Scientist: The target is orange carotenoid-binding protein from cyanobacteria: MVATSNQNLISTPVEAVDTAITQFQQLTTDDQLAALWFIYLQTGKAITPAAPGAARLQLAEGLLNQVKAMSHQEQLQFMRNLVEKVNTPETRAYGVLSANTKLAFWYRLAQWMEDGTVIPMPYGYRMSEKGTQTLAKIEWLEFNQQITILRRIVVDMGVDPLA

The starting design is a 71-residue minibinder: MSKIAYLFKELEKAMRLYKNGEISAEEYIRLLRELQSEAKEEYEKPGSSFSEEDYDIFDNQIFLFEIQLPN

The two are predicted to dock like this:
């Protein structure tokens, strides 16, 4: 019984990435932010900066310093504004970053959420059932697929003033 | 050999040479960027069997290299 129903939950490798991204983008803003945090926890061991100031992160240093200086509530609102594409100076500064710089930016934010420099994941936050299912789907995928998903998600965020 | 198989073979070779210390970090990133450029060209051809996910593997290796390098 269980094995038969599990067949229908497994997509082909190509469709699994596209399906996961589509499902992620249908989540509420806060579920999206929570899912990003949990994906960071799963992938973060494999992505360990060799030294402070990794060259990719220097390209985002100005914006990172601005976010670090915000209060925790302002940081949460900034992250929500990225997801919701609210047009602010900060979401535009993010929007002009290259795809891999945006991804590195989020990995630094997640590192700072661990130590409280950026607002930590709220204790006791409960994702919706749809959010939990989406996260489980992403956690099932291979590491390269997870990085691809994260890159595409973070590229879609913010406001590109030149678009 | 298909173009896709060739590119993955070259990627695996570049990764092995770098891991073993046989090429420098500068040579490695140059090779990754060349391979990514070739993969992008192949992916963009009409009717290509080279998937977007196949292309992303090359971009992922560049990301992983760039985030792990000391300044």
């Amino acid at each position: 019984m269980v094995a038969t129903s599990n067949q229908n939950l497994i997509s082909t490798p190509v469709e699994a990435v596209d399906t996961a991204i589509t499902q992620f983008q249908q989540l509420t803003t806060d579920d999206q932010l929570a899912a990003l945090w949990f994906i960071y926890l799963q992938t973060g061991k494999a992505i360990t900066p060799a030294a402070p100031g990794a060259a990719r992160l220097q390209l985002a240093e100005g914006l990172l310093n601005q976010v670090k200086a915000m209060s925790h509530q302002e940081q949460l609102q900034f992250m929500r504004n990225l997801v919701e594409k609210v047009n602010t100076p900060e979401t535009r500064a993010y929007g002009v970053l290259s795809a891999n710089t945006k991804l590195a930016f989020w990995y630094r934010l997640a590192q700072w959420m661990e130590d409280g420099t950026v607002i930590p994941m709220p204790y006791g936050y409960r994702m919706s059932e749809k959010g939990t299912q989406t996260l489980a789907k992403i956690e099932w995928l291979e590491f390269n697929q997870q990085i691809t998903i994260l890159r595409r998600i973070v590229v879609d965020m913010g406001v590109d003033p030149l678009a | 050999m298909s173009k896709i198989a060739y590119l993955f073979k070259e990627l695996e070779k570049a990764m092995r040479l770098y891991k073993n210390g046989e090429i420098s970090a500068e040579e490695y990133i140059r090779l990754l960027r060349e391979l990514q450029s070739e993969a992008k060209e192949e992916y963009e051809k009409p009717g290509s069997s080279f998937s977007e996910e196949d292309y992303d593997i090359f971009d992922n290796q560049i990301f992983l290299f760039e985030i792990q390098l000391p300044n």

What is the site like?

Colleague: It combines a target loop around Ile47, hydrophobic helix residues such as Leu59, Leu103 and Ile147, and polar ones including Asn100, Arg56, Arg151 and Arg152. Every structure and binding effect here is a computed estimate, not a measurement.

Scientist: The starting design, our first parent, has no reliable docked position, so no contacts can be assigned. Which way does mutating its phenylalanine 63 to valine push binding?

Colleague: Downward, in the prediction. The variant also lacks a dependable placement, so contacts cannot explain why.

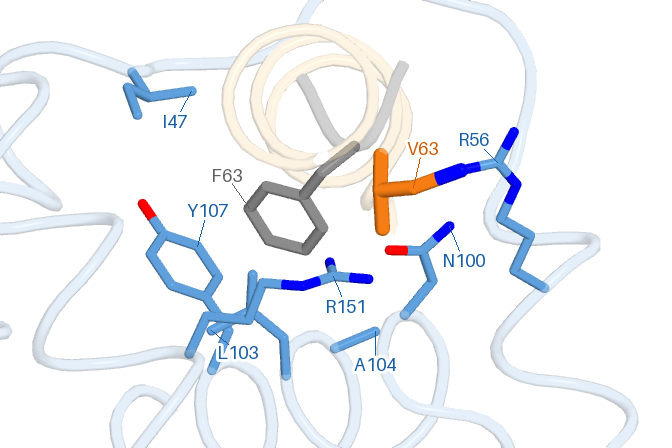
Phenylalanine 63 to valine near target Asn100, Leu103 and Ala104, with the old side chain gray, the new one orange and target residues blue. Only one of the repeated predictions is pictured each time, with dashes for its possible hydrogen bonds; the text follows the consensus of the predictions, so the two can differ.

Scientist: Following asparagine 60 to glutamine and isoleucine 67 to valine, in the same unplaced binder, how does the variant compare?

Colleague: It is predicted to bind comparably. These conservative mutations leave the placement uncertain, and the parent stays.

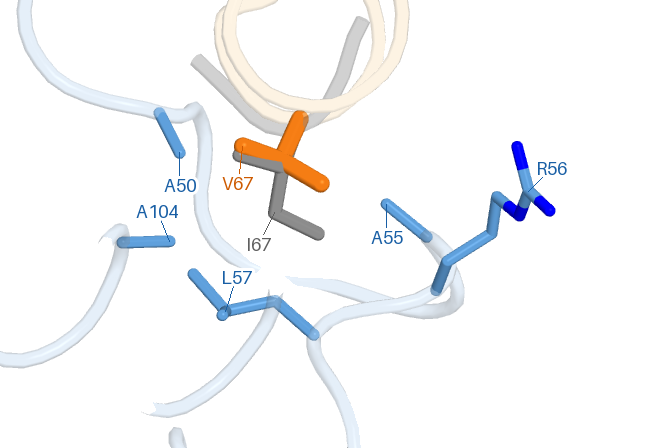
Isoleucine 67 to valine, with target Ala50, Ala55 and Arg56.

Scientist: In what direction, if any, would arginine 33 to phenylalanine with glutamine 36 to glutamate move binding? Neither has assignable contacts.

Colleague: Upward, as modelled, making this the new parent. The binder now docks convincingly. Its Phe33 rests against target Arg56 and Leu59, while Glu36 forms a salt bridge with Arg56 and a hydrogen bond to Asn100. Removing a positive charge and adding a negative one plausibly suits that arginine, though neither mutation can be credited alone.

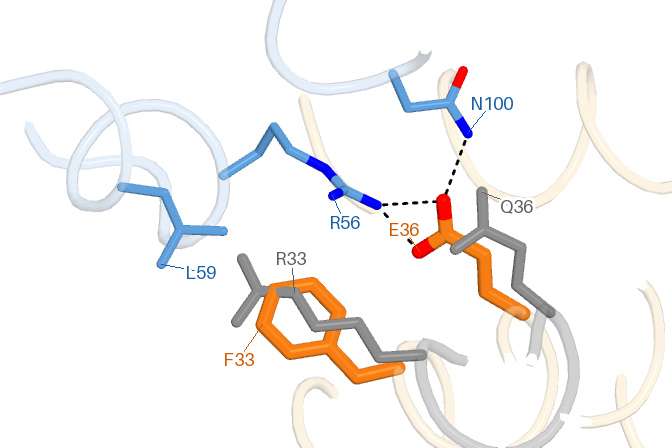
Arginine 33 to phenylalanine and glutamine 36 to glutamate, with target Arg56, Leu59 and Asn100.

Scientist: Binder Asp59 bonds to target Asn100 and Arg151, including a salt bridge to the latter. Binder Phe63 lies against Asn100, Leu103 and Ala104. Does aspartate 59 to arginine with phenylalanine 63 to tryptophan strengthen binding?

Colleague: No, predicted binding gets far weaker, and the docking becomes unreliable. An arginine facing target Arg151 could be repelled, but the two mutations are not separated here.

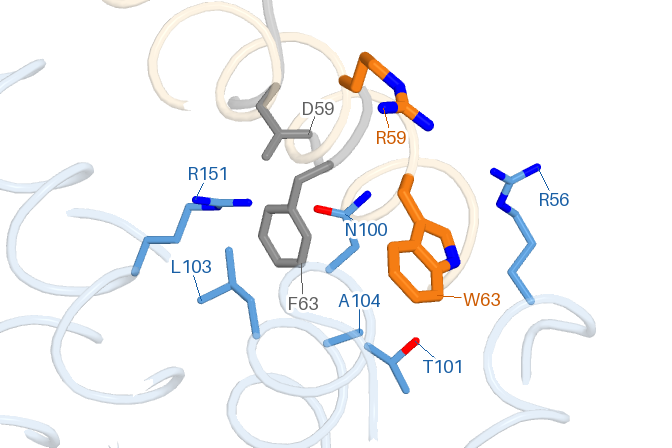
Aspartate 59 to arginine and phenylalanine 63 to tryptophan, with target Asn100, Leu103 and Arg151.

Scientist: Binder Asp56 contacts target Thr148 and pairs with Arg152. Is aspartate 56 to glutamine likely to strengthen binding?

Colleague: No, it probably weakens it, and the model cannot place the variant with confidence. Neutral glutamine cannot keep the salt bridge, which may be the cost.

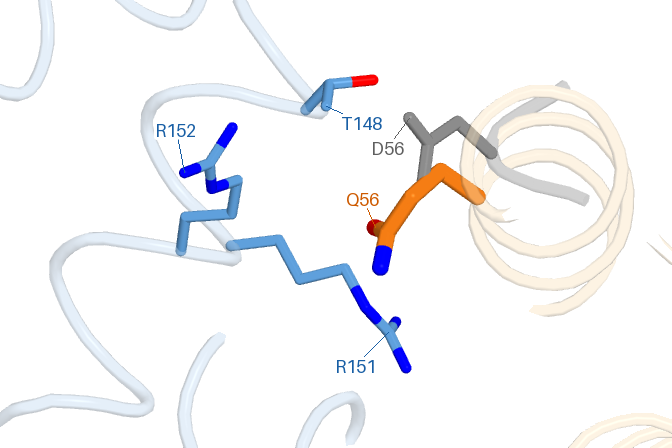
Aspartate 56 to glutamine, with target Thr148, Arg151 and Arg152.

Scientist: Which way does phenylalanine 63 to leucine push binding, given that the ring sits on target Asn100, Leu103 and Ala104?

Colleague: Sharply downward in the prediction, with no trustworthy docking left. Leucine is hydrophobic too, but perhaps lacks the broad, flat face to cover this patch.

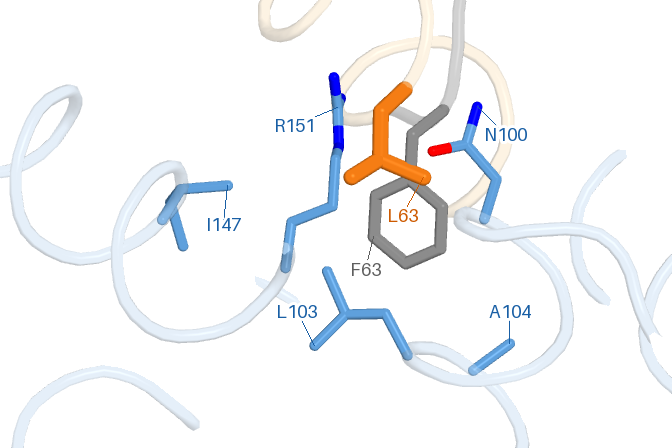
Phenylalanine 63 to leucine, with target Asn100, Leu103 and Ala104.

Scientist: Binder Asn60 touches target Ile147 and hydrogen-bonds to Thr148, Arg151 and the Asn144 backbone. Following asparagine 60 to aspartate, how does the variant compare?

Colleague: It is predicted to bind far worse, and its position becomes uncertain. Asparagine both donates and accepts hydrogen bonds, whereas charged aspartate only accepts. The network probably needs that donor, even with an arginine nearby.

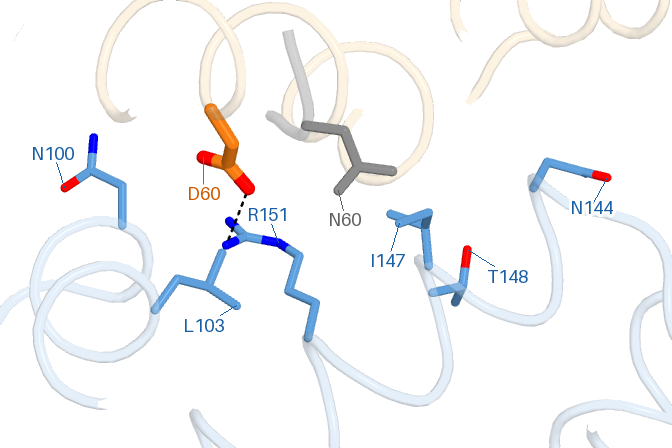
Asparagine 60 to aspartate, with target Asn144, Thr148 and Arg151.

Scientist: In what direction would phenylalanine 63 to valine move binding in this parent, where the ring meets target Asn100, Leu103 and Ala104?

Colleague: Steeply downward, as computed, again without a reliable placement. Valine is smaller still than leucine and presumably leaves the patch uncovered.

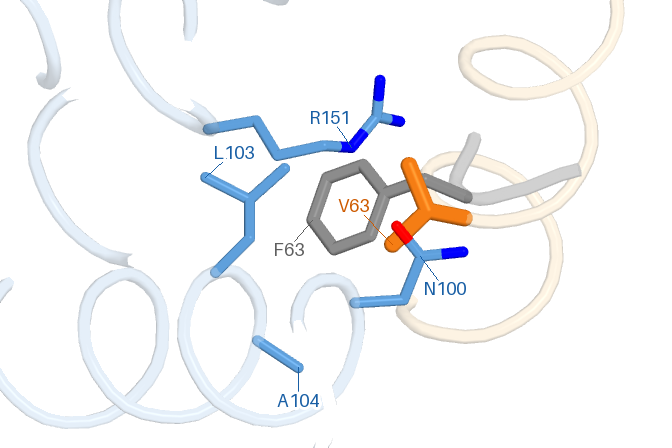
Phenylalanine 63 to valine, with target Asn100, Leu103 and Ala104.

Scientist: Binder Gln68, in a loop, only grazes target Ile47, Thr48 and Ala50. Does glutamine 68 to leucine strengthen binding?

Colleague: No, predicted binding gets much weaker, and the binder has no settled position. Such light contacts do not explain so large a loss.

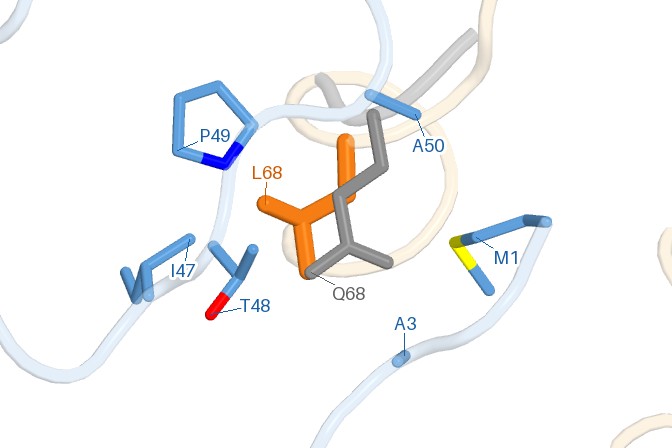
Glutamine 68 to leucine, with target Ile47, Thr48 and Ala50.

Scientist: Binder Asp59 still holds target Asn100 and Arg151. Is aspartate 59 to methionine likely to strengthen binding?

Colleague: Yes, likely, and this variant becomes the parent. Met59 has a backbone hydrogen bond with Asn100, while binder Asp56 picks up a salt bridge and a backbone hydrogen bond with Arg151. Binder Glu52 loses contact with target Arg152, and binder Leu64 with Ile47. With Asp56 pairing with Arg151, a neutral residue at 59 may spare the cost of burying a second acid.

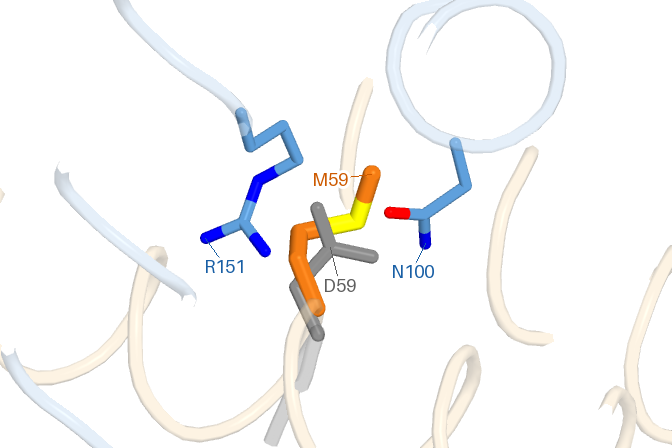
Aspartate 59 to methionine, with target Asn100 and Arg151.

Scientist: Binder Glu36 bonds to target Arg56 and Asn100, which binder Ile62 only brushes. Which way does glutamate 36 to aspartate with isoleucine 62 to methionine push binding?

Colleague: Downward, by prediction. Asp36 keeps the salt bridge but loses the Asn100 bond, and Met62 remains marginal. Binder Phe33 slips off Arg56, although Tyr28 and Ile29 gain contacts with target Ala55 and Leu59, respectively. Aspartate may be too short, but the paired mutation leaves that uncertain.

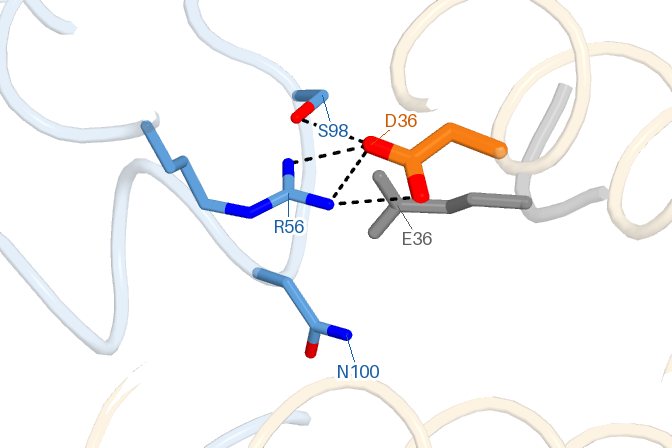
Glutamate 36 to aspartate, with target Arg56, Ser98 and Asn100.

Scientist: Binder Leu64 leans on target Phe143. Following leucine 64 to isoleucine, how does the variant compare?

Colleague: It is expected to bind worse than the parent. Ile64 just skims Phe143 and Asn144. Branching closer to the backbone probably spoils the fit against the ring.

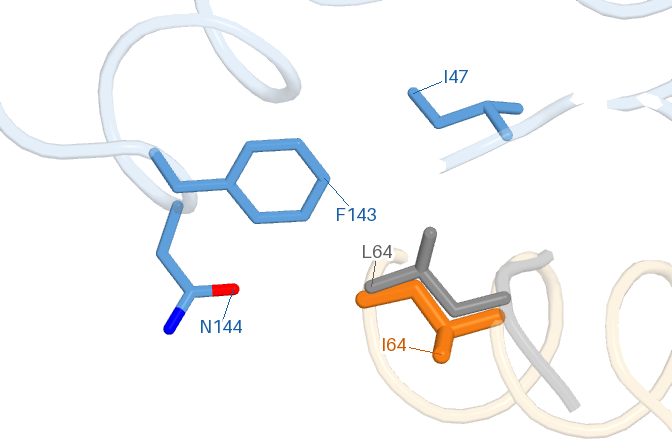
Leucine 64 to isoleucine, with target Ile47, Phe143 and Asn144.

Scientist: Binder Glu36 links target Arg56 and Asn100, while binder Gln68 lightly touches Ala46, Ile47 and Thr48. In what direction would glutamate 36 to tryptophan with glutamine 68 to histidine move binding?

Colleague: Far downward in the model, with no credible docking. Tryptophan removes the salt bridge and adds bulk, but either mutation could be responsible.

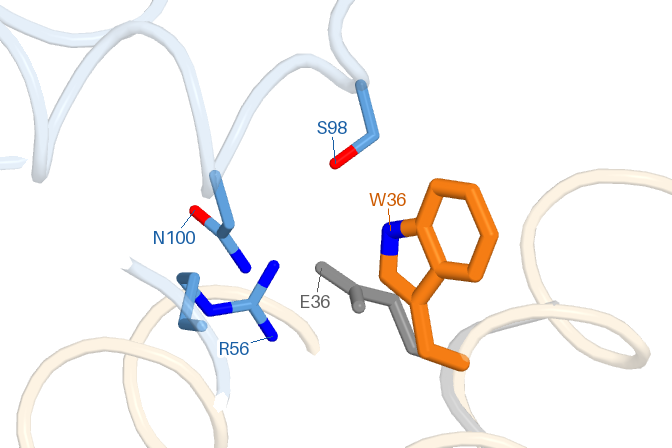
Glutamate 36 to tryptophan, with target Arg56, Ser98 and Asn100.

Scientist: Does glutamate 36 to threonine alone, replacing that same partner of target Arg56 and Asn100, strengthen binding?

Colleague: No, predicted binding gets weaker. Thr36 hardly reaches Arg56 and makes neither bond, though binder Leu64 regains target Ile47. This suggests position 36 needs charge, reach or both.

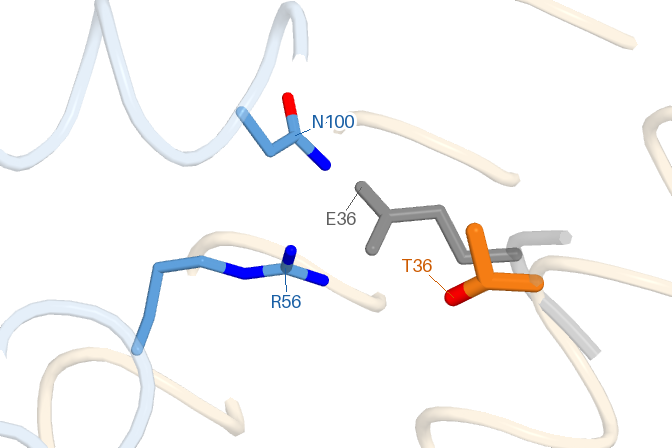
Glutamate 36 to threonine, with target Arg56 and Asn100.

Scientist: Binder Phe33 nestles against target Ala55, Arg56 and Leu59. Is phenylalanine 33 to tyrosine likely to strengthen binding?

Colleague: No, it probably weakens it. Tyr33 contacts target Ser98 instead, and binder Glu52 returns to Arg152. The hydroxyl may suit the largely nonpolar spot poorly, displacing the ring.

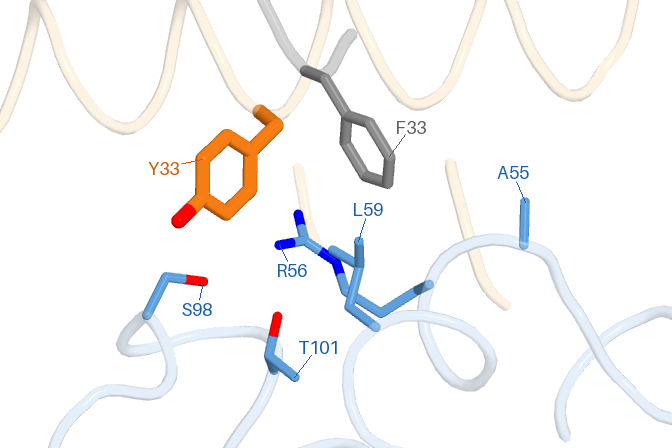
Phenylalanine 33 to tyrosine, with target Ala55, Arg56, Leu59 and Ser98.

Scientist: Binder Phe63 still covers target Asn100, Leu103 and Ala104. Which way does phenylalanine 63 to tryptophan alone push binding?

Colleague: Strongly upward, as predicted, so it is kept. Trp63 retains those contacts and adds Ile147, presumably because its larger ring spans more of the patch. Binder Ile29 and Leu32 gain target Ala51 and Pro52, respectively, and Glu36 bonds to the Asn100 backbone. This points to Arg59 as the trouble in the earlier pair, although tryptophan is never tested beside the original Asp59.

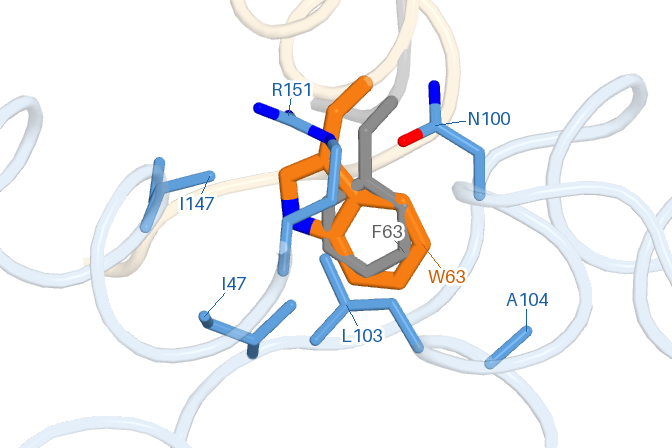
Phenylalanine 63 to tryptophan, with target Asn100, Leu103, Ala104 and Ile147.

Scientist: Which design is best overall?

Colleague: That variant, carrying Phe33, Glu36, Met59 and Trp63. It has a confidently modelled interface and is predicted to bind far better than the start: MSKIAYLFKELEKAMRLYKNGEISAEEYIRLLFELESEAKEEYEKPGSSFSEEDYDIFMNQIWLFEIQLPN

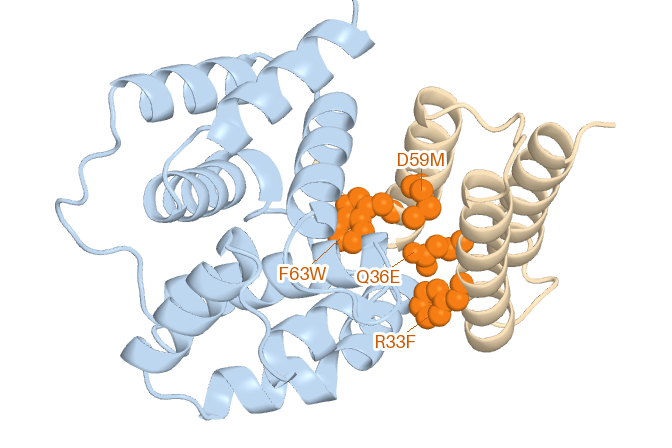
The whole final complex, with the target pale blue, the binder pale orange and side chains that differ from the start as orange spheres.

Scientist: What does this target want from a binder?

Colleague: The predictions favor a large aromatic at binder position 63, best of all tryptophan, over target Leu103, Ala104 and Ile147. They favor phenylalanine at 33 against target Ala55, Arg56 and Leu59, and leucine at 64. Acids belong at 36, where glutamate reaches target Arg56 and Asn100, and at 56, where aspartate pairs with Arg152. Binder Glu52 and Glu66 add salt bridges to Arg152 and Arg56, though neither is varied.

Yet nearby arginines do not make acids welcome everywhere. The models prefer methionine at binder position 59 and asparagine, with its hydrogen-bond donor, at 60. They also favor keeping glutamine at 68, for unclear reasons. They argue against smaller aliphatic residues at 63, a hydroxyl on the ring at 33, isoleucine at 64, neutral replacements at 36 or 56, and probably a positive charge at 59.